Substitutions in a nanobody against an Achromobacter DUF4440 protein

The target was a DUF4440 domain-containing protein from Achromobacter: MPDLSSHCQRLALDAHTRIEQWIGTPDAPDSQLADLLENFAPGFSMIAADGQRLSATALPALFASLRGARPGLKIDIDELAVLHADTASVLLSYRERHAWSAGATQRRATVLFTVQAGSQPKWAHLQETWA

The starting nanobody, numbered sequentially rather than by an antibody scheme: QVQLQESGGGLVQAGGSLRLSCAASGSISSIDQLGWYRQAPGKQRELVAVIYRTRINYADSVKGRFTISRDNAKNTVYLQMDSLRPEDTAVYYCNAISEAFGMRAYWGQGTQVTVSS

Predicted starting complex, target first:
């Protein structure tokens, strides 16, 4: 069977592709927002790059506000590493670089995935730092 | 939170000029990206002009005719529109992005610009 670590690495890359499409495409369809939100566990929490805490309940409004807000956004993920894994969880780190028509940013991230038996892994906690 | 209020729209003859203003309820000096978008009837919303920190970019269709600027002391972003054409007719929206709070965007309600031939 595919190991959980490799699966979560692919999910992290796929989620960032979805985020890139959502933020990068003016008038992107609402179905793309719904698909993007399915990546997050109901108890998801986040520490944003400026230190502010966000919860799962804030995500729909947050992402809705970002629709097409950086047209042509490209997100590149590298330095992807497994920091820890067990039968129900994977901790990853990576570098996340953004580029769009007016600028570029870089952050480093640590994400915890958790999985319930028979289900796809979900993002449980994310912490980001400006790099 | 930032609230955005556009003003300066209206009717103008082709070849004329118009200046749009967008007043912010909070300081724009802490906002990472400020911009103008427009949407013509039956068309998708498109980027017109954007300031990201110190970098400025324009849509090809408006380069050389439109100028975006900001005045942090007045908490205002401007769009100077010169040499206006009928195809510039649209609702113009002000936009701000803060990279605080996991990146959040704020949008104005829009102001109508109509360019008569």
């Amino acid at each position: 069977m595919p190991d959980l670590s490799s699966h979560c690495q692919r999910l992290a890359l796929d989620a960032h592709t979805r985020i890139e499409q959502w933020i990068g495409t003016p008038d992107a369809p609402d179905s793309q927002l719904a698909d993007l939100l399915e990546n997050f566990a109901p108890g998801f929490s986040m520490i944003a790059a400026d230190g502010q805490r966000l919860s799962a309940t804030a995500l729909p409004a947050l992402f809705a506000s970002l629709r097409g807000a950086r047209p042509g956004l490209k997100i590149d993920i590298d330095e992807l590493a497994v920091l820890h894994a067990d039968t129900a969880s994977v901790l990853l780190s990576y570098r996340e670089r953004h580029a769009w028509s007016a600028g570029a940013t870089q952050r480093r991230a640590t994400v915890l995935f958790t999985v319930q038996a028979g289900s796809q892994p979900k993002w449980a906690h994310l912490q980001e730092t400006w790099a | 939170q930032v609230q955005l209020q556009e003003s300066g729209g209206g009717l103008v003859q082709a070849g004329g000029s118009l200046r749009l203003s967008c007043a912010a309820s909070g300081s724009i000096s802490s906002i990472d990206q400020l911009g103008w978008y427009r949407q013509a009837p039956g068309k998708q919303r498109e980027l017109v002009a954007v300031i990201y920190r110190t970098r400025i970019n324009y849509a090809d269709s408006v380069k050389g005719r439109f100028t975006i600027s900001r005045d942090n002391a007045k908490n205002t972003v401007y769009l100077q529109m010169d040499s206006l054409r009928p195809e510039d007719t649209a609702v113009y929206y002000c936009n701000a992005i803060s990279e605080a709070f996991g990146m959040r965007a704020y949008w104005g309600q829009g102001t109508q610009v109509t360019v008569s031939s």

Every structure and binding outcome here was predicted, and none was measured.

1. Tyr52Leu replaced a CDR2 ring that lay against the target's Trp100, Ala102 and Gly103. In a word, predicted binding was worse, and by a wide margin. The variant had no reliable placement on the target, suggesting that hydrophobicity alone could not replace the ring.

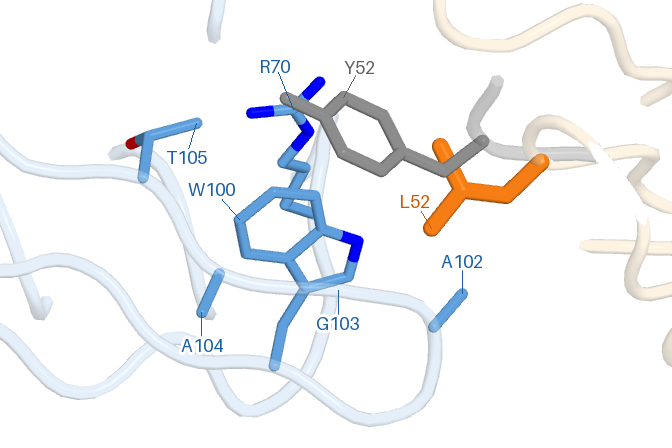
Tyr52Leu near target Trp100, Ala102 and Gly103, with the old side chain gray, the new one orange and target residues blue. Dashes in these pictures mark polar contacts in a single prediction; the text goes by what most predictions agree on, which may be fewer bonds.

2. Tyr52Trp+Ala100Ile+Gly102Ala changed the same tyrosine and two CDR3 residues that grazed target Asp50 and Ala48, respectively. Predicted affinity went down. Trp52 kept the tyrosine's partners and added target Ala104 and Thr105, Ile100 rested on Asp50, and the binder's Glu99 gained a backbone hydrogen bond to target Trp130. These added contacts did not explain the decline, and no single substitution could be blamed.

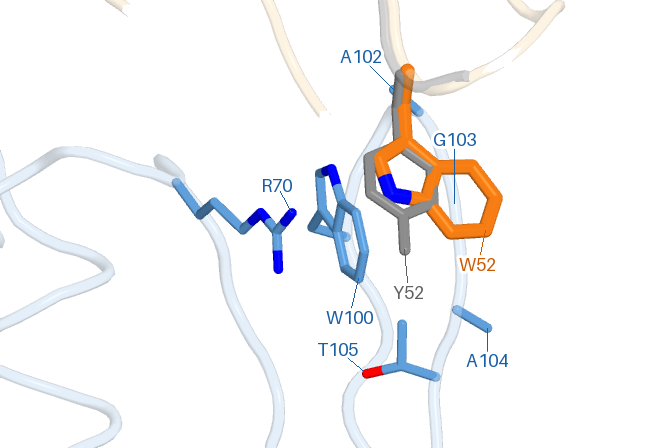
Tyr52Trp near target Trp100, Ala102, Gly103, Ala104 and Thr105.

3. Tyr52Arg put a flexible, positive side chain where the ring met target Trp100. In terms of predicted binding, it was a large step backward from the current lead. No dependable complex emerged. Arginine can stack on tryptophan, but nearby target Arg70 may have repelled it.

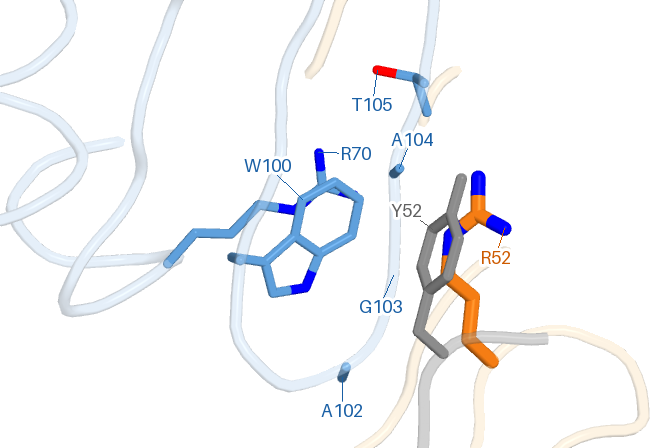
Tyr52Arg near target Arg70, Trp100 and Ala102.

4. When it came to Tyr52Asp, which offered a short acid to the same target patch, modelled binding got much worse. The binder again lacked a credible position. With both charges faring poorly, the missing ring seemed the likelier cause.

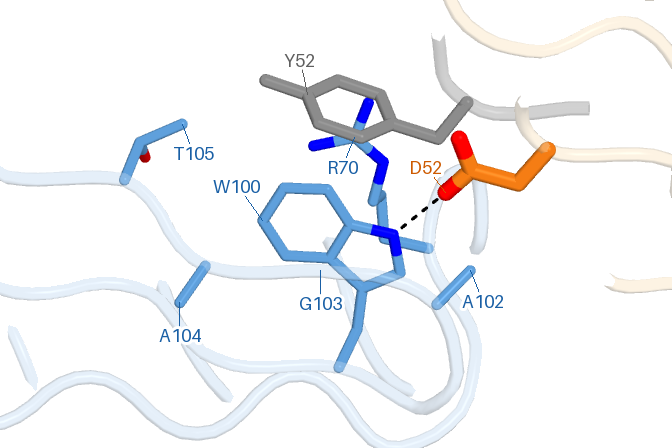
Tyr52Asp near target Arg70, Trp100 and Gly103.

5. If Tyr52Ile was introduced, setting a branched hydrocarbon in the ring's place by target Trp100, binding was expected to weaken sharply. Its docking was uncertain too. Only tyrosine and tryptophan had supported a defined complex, so this patch probably needed a broad aromatic face.

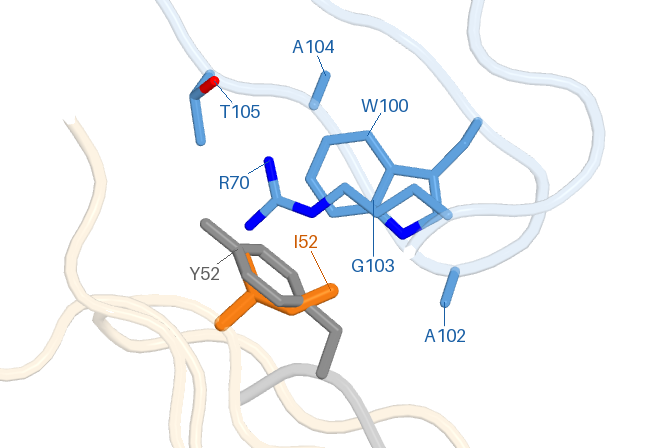
Tyr52Ile near target Trp100, Ala102 and Gly103.

6. Gly102Pro stiffened CDR3 at a residue that only brushed target Ala48. The computed verdict, in short, was far worse. No trustworthy arrangement was found, perhaps because proline could not adopt the backbone shape the loop required.

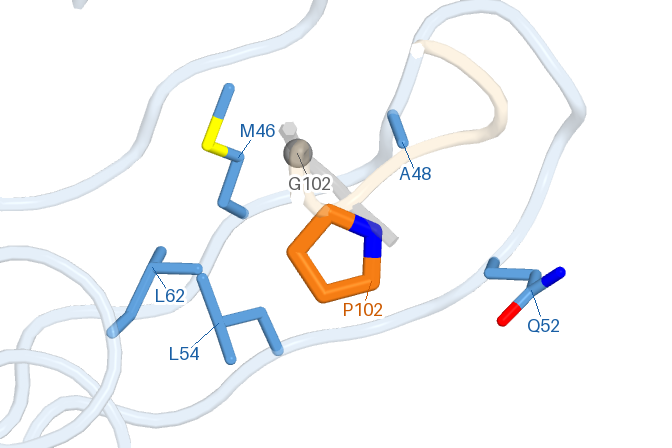
Gly102Pro near target Met46, Ala48 and Leu54.

7. Arg55Thr shortened a CDR2 residue that skimmed target Ala102, Gly103 and Ala104. Predicted affinity stayed about flat, and the lead was kept. Thr55 settled against Ala102. In the framework, Gln44 picked up contact with target Asp27 while Arg45 lost its backbone hydrogen bond there. Arg55's long, charged side chain appeared dispensable.

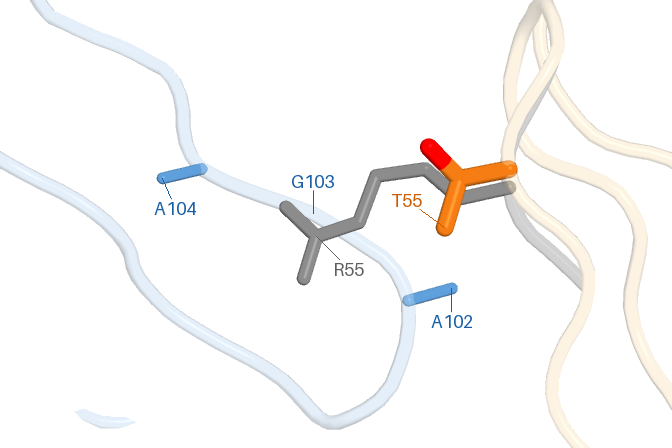
Arg55Thr near target Ala102, Gly103 and Ala104.

8. Met103Arg charged a CDR3 side chain that nestled against target Leu66 and Arg70. For modelled binding, this was a major setback. Arg103 formed a salt bridge with target Glu128 but also pressed against the positive target Arg107, and the binder's Arg104 lost contact with target Leu62. Repulsion and the loss of methionine's nonpolar fit probably outweighed the new bridge.

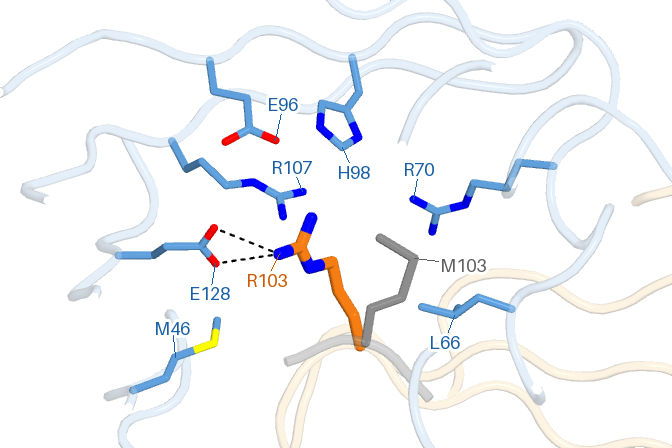
Met103Arg near target Leu66, Arg70, Arg107 and Glu128.

9. Tyr52Leu+Arg55Lys+Phe101Tyr altered both CDR2 residues facing target Ala102, along with a CDR3 residue that touched target Gln52 and hydrogen-bonded to Asp50 through its backbone. Here predicted binding got much worse, leaving no convincing complex. Tyr52Leu had done as much alone, so little could be learned about its companions.

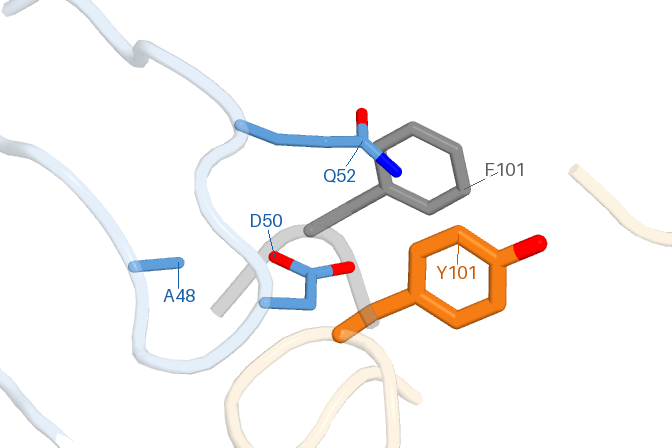
Phe101Tyr near target Ala48, Asp50 and Gln52.

10. With Phe101Pro introduced at that link to target Asp50 and Gln52, binding was expected to weaken. Pro101 still touched Gln52, but the hydrogen bond to Asp50 disappeared, and the binder's Ala105 no longer packed against target Ser65. Proline has no backbone NH to donate, which plausibly explained the decline.

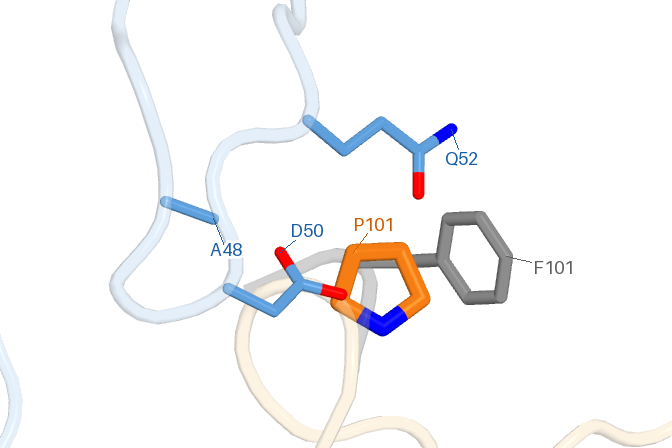
Phe101Pro near target Ala48, Asp50 and Gln52.

11. Phe101Gly removed the side chain that lay on target Gln52. The prediction, in brief, was far better, and this variant became the current lead. Gly101 kept the backbone hydrogen bond to Asp50, although the Gln52 contact vanished, as did that between binder Arg104 and target Leu62. Lost contacts could not explain a gain. Glycine may have relieved crowding or let the loop bend more comfortably.

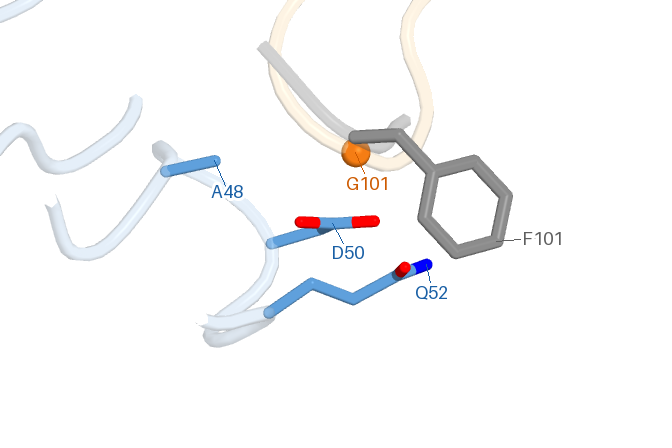
Phe101Gly near target Ala48, Asp50 and Gln52.

12. Gln33Phe+Ile97Leu+Ala105Phe was built on the new lead. Gln33 in CDR1 had hydrogen-bonded to target Arg70 and Trp100. In CDR3, Ile97 had lain against target Ala69 and Arg70, and Ala105 against Ser65 and Leu66, with a backbone hydrogen bond to Ser65. Computed affinity fell steeply, and the binder could not be placed reliably. Lost hydrogen bonds or excess bulk were plausible causes, but could not be separated.

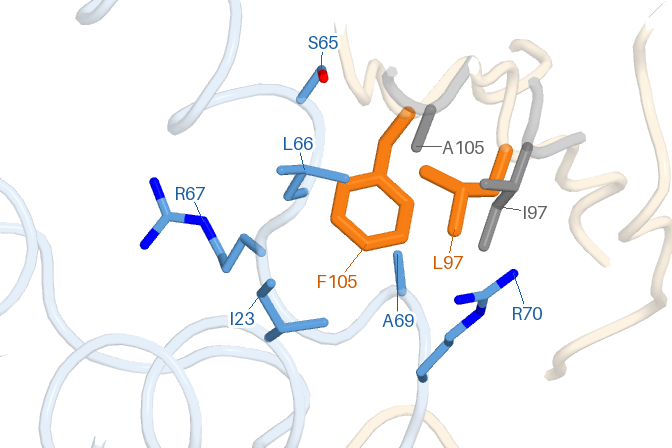
Ala105Phe and Ile97Leu, overlaid on the earlier design's pose, near target Ser65, Leu66, Ala69 and Arg70.

13. Gln33Ile+Arg55Lys+Ala100Arg changed the partner of target Arg70 and Trp100, a contact with target Ala102, and a residue grazing target Asp50 and Gln52. In predicted binding, it fell far behind the current lead, with no well-defined complex. Like the preceding variant, it made position 33 nonpolar, a suggestive pattern that neither isolated.

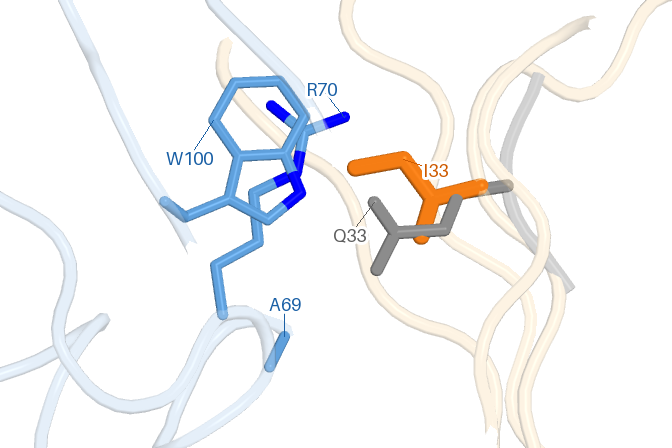
Gln33Ile, overlaid on the earlier design's pose, near target Ala69, Arg70 and Trp100.

14. Tyr52Ser+Ile97Leu+Glu99Ala replaced the ring on target Trp100, the contact with Ala69 and Arg70, and a CDR3 acid that formed a salt bridge with Arg70 and leaned on Trp130. Modelled binding got much worse, and no secure placement remained. Losing the ring probably sufficed, though the missing salt bridge may have contributed.

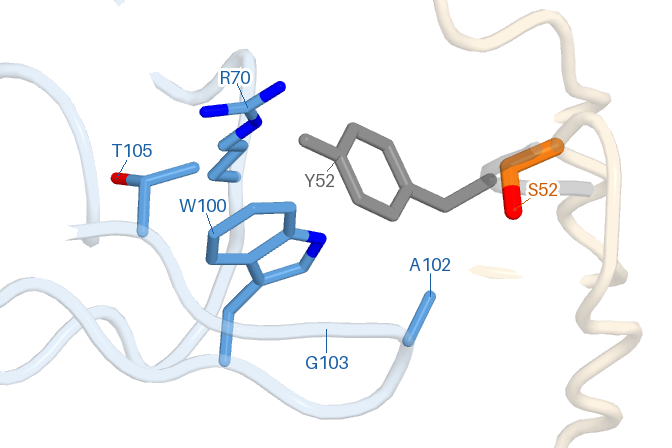
Tyr52Ser, overlaid on the earlier design's pose, near target Trp100, Ala102 and Gly103.

15. If Tyr52Ser+Glu99Ile+Ala100His was introduced, changing the same ring and acid plus the light contact with target Asp50 and Gln52, binding was expected to weaken greatly. The complex was again unresolved. Isoleucine could not pair with target Arg70, but the absent tyrosine obscured what that cost.

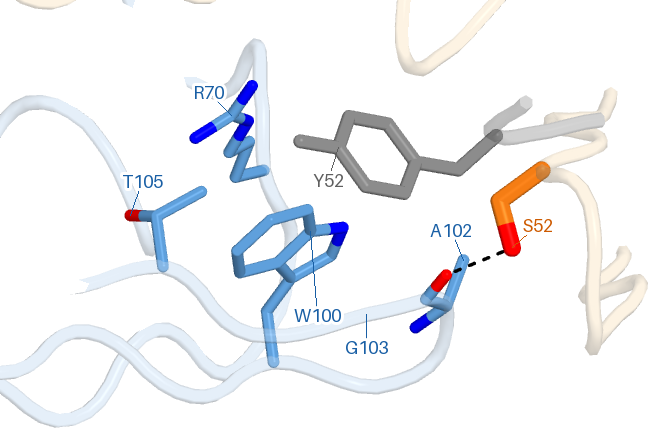
Tyr52Ser near target Arg70, Trp100 and Thr105.

16. Arg55Asn changed a residue that, in the current lead, rested on target Ala102. In a word, predicted binding was better, and the variant took over as lead. Asn55 hydrogen-bonded to the backbone of Ala102, and the binder's Asn57 gained a hydrogen bond to the backbone of target Ser101. Since threonine had been neutral in the starting design, the benefit probably came from the amide's fit to this loop rather than from removing charge.

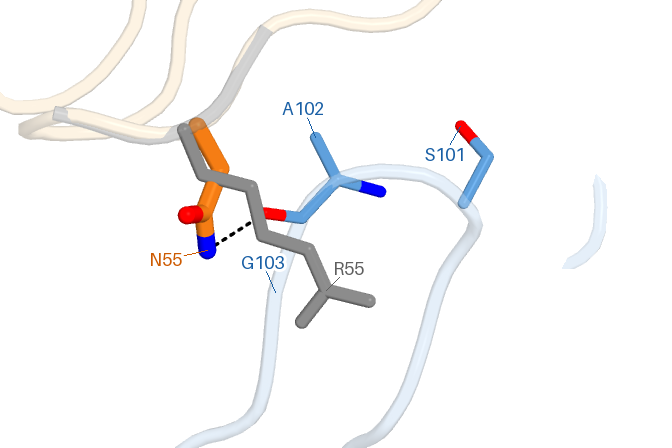
Arg55Asn near target Ser101, Ala102 and Gly103.

17. Gln33Glu+Asn57Asp+Arg104Tyr touched all three CDRs. Gln33 had hydrogen-bonded to target Arg70, Trp100 and the Ala69 backbone, Asn57 had bonded to Ser101, and Arg104 had only skimmed Leu62, Ser65 and Leu66. Predicted affinity went up, and all three substitutions were kept. Glu33 formed a salt bridge with Arg70 and retained the Trp100 hydrogen bond, though not the one to Ala69. Tyr104 lay against Leu62 and Ser65, while Asp57 lost its hydrogen bond. Charge pairing and closer packing were likely contributors, but none was tested alone.

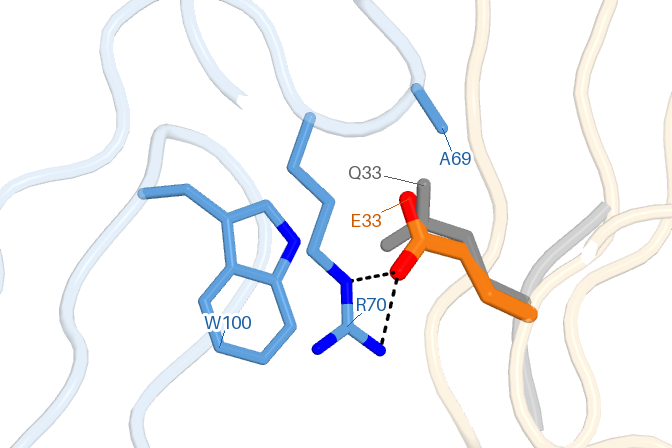
Gln33Glu near target Ala69, Arg70 and Trp100.

The best design carried Gln33Glu+Arg55Asn+Asn57Asp+Phe101Gly+Arg104Tyr. It had a confidently modelled interface and was predicted to bind far better than the starting nanobody.

Final sequence: QVQLQESGGGLVQAGGSLRLSCAASGSISSIDELGWYRQAPGKQRELVAVIYRTNIDYADSVKGRFTISRDNAKNTVYLQMDSLRPEDTAVYYCNAISEAGGMYAYWGQGTQVTVSS

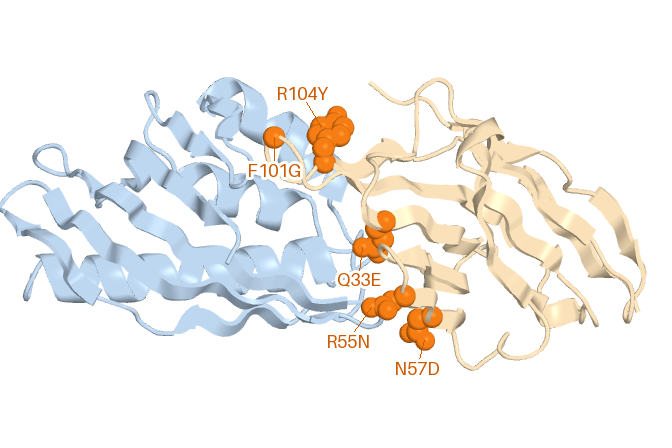
The final complex, with the target pale blue, the binder pale orange and side chains that differ from the start as orange spheres.

For this target, the predictions favored an aromatic ring, preferably tyrosine, at binder position 52 against target Trp100, Ala102 and Gly103, with asparagine at 55 bonding to that loop's backbone. They favored glycine at 101, retaining the backbone bond to target Asp50, and methionine at 103 against target Ile23, Leu66 and Arg70. Glutamates at 33 and 99 paired with target Arg70, and Tyr104 covered target Leu62 and Ser65, although these three were supported only by combined changes. The binder's Tyr37, Ile97, Ala105 and Trp107 completed the contact around target Ser65, Ala69 and Pro71. The predictions argued against nonaromatic residues at 52, proline at 101 or 102, arginine at 103 and, more tentatively, nonpolar residues at 33 or 99.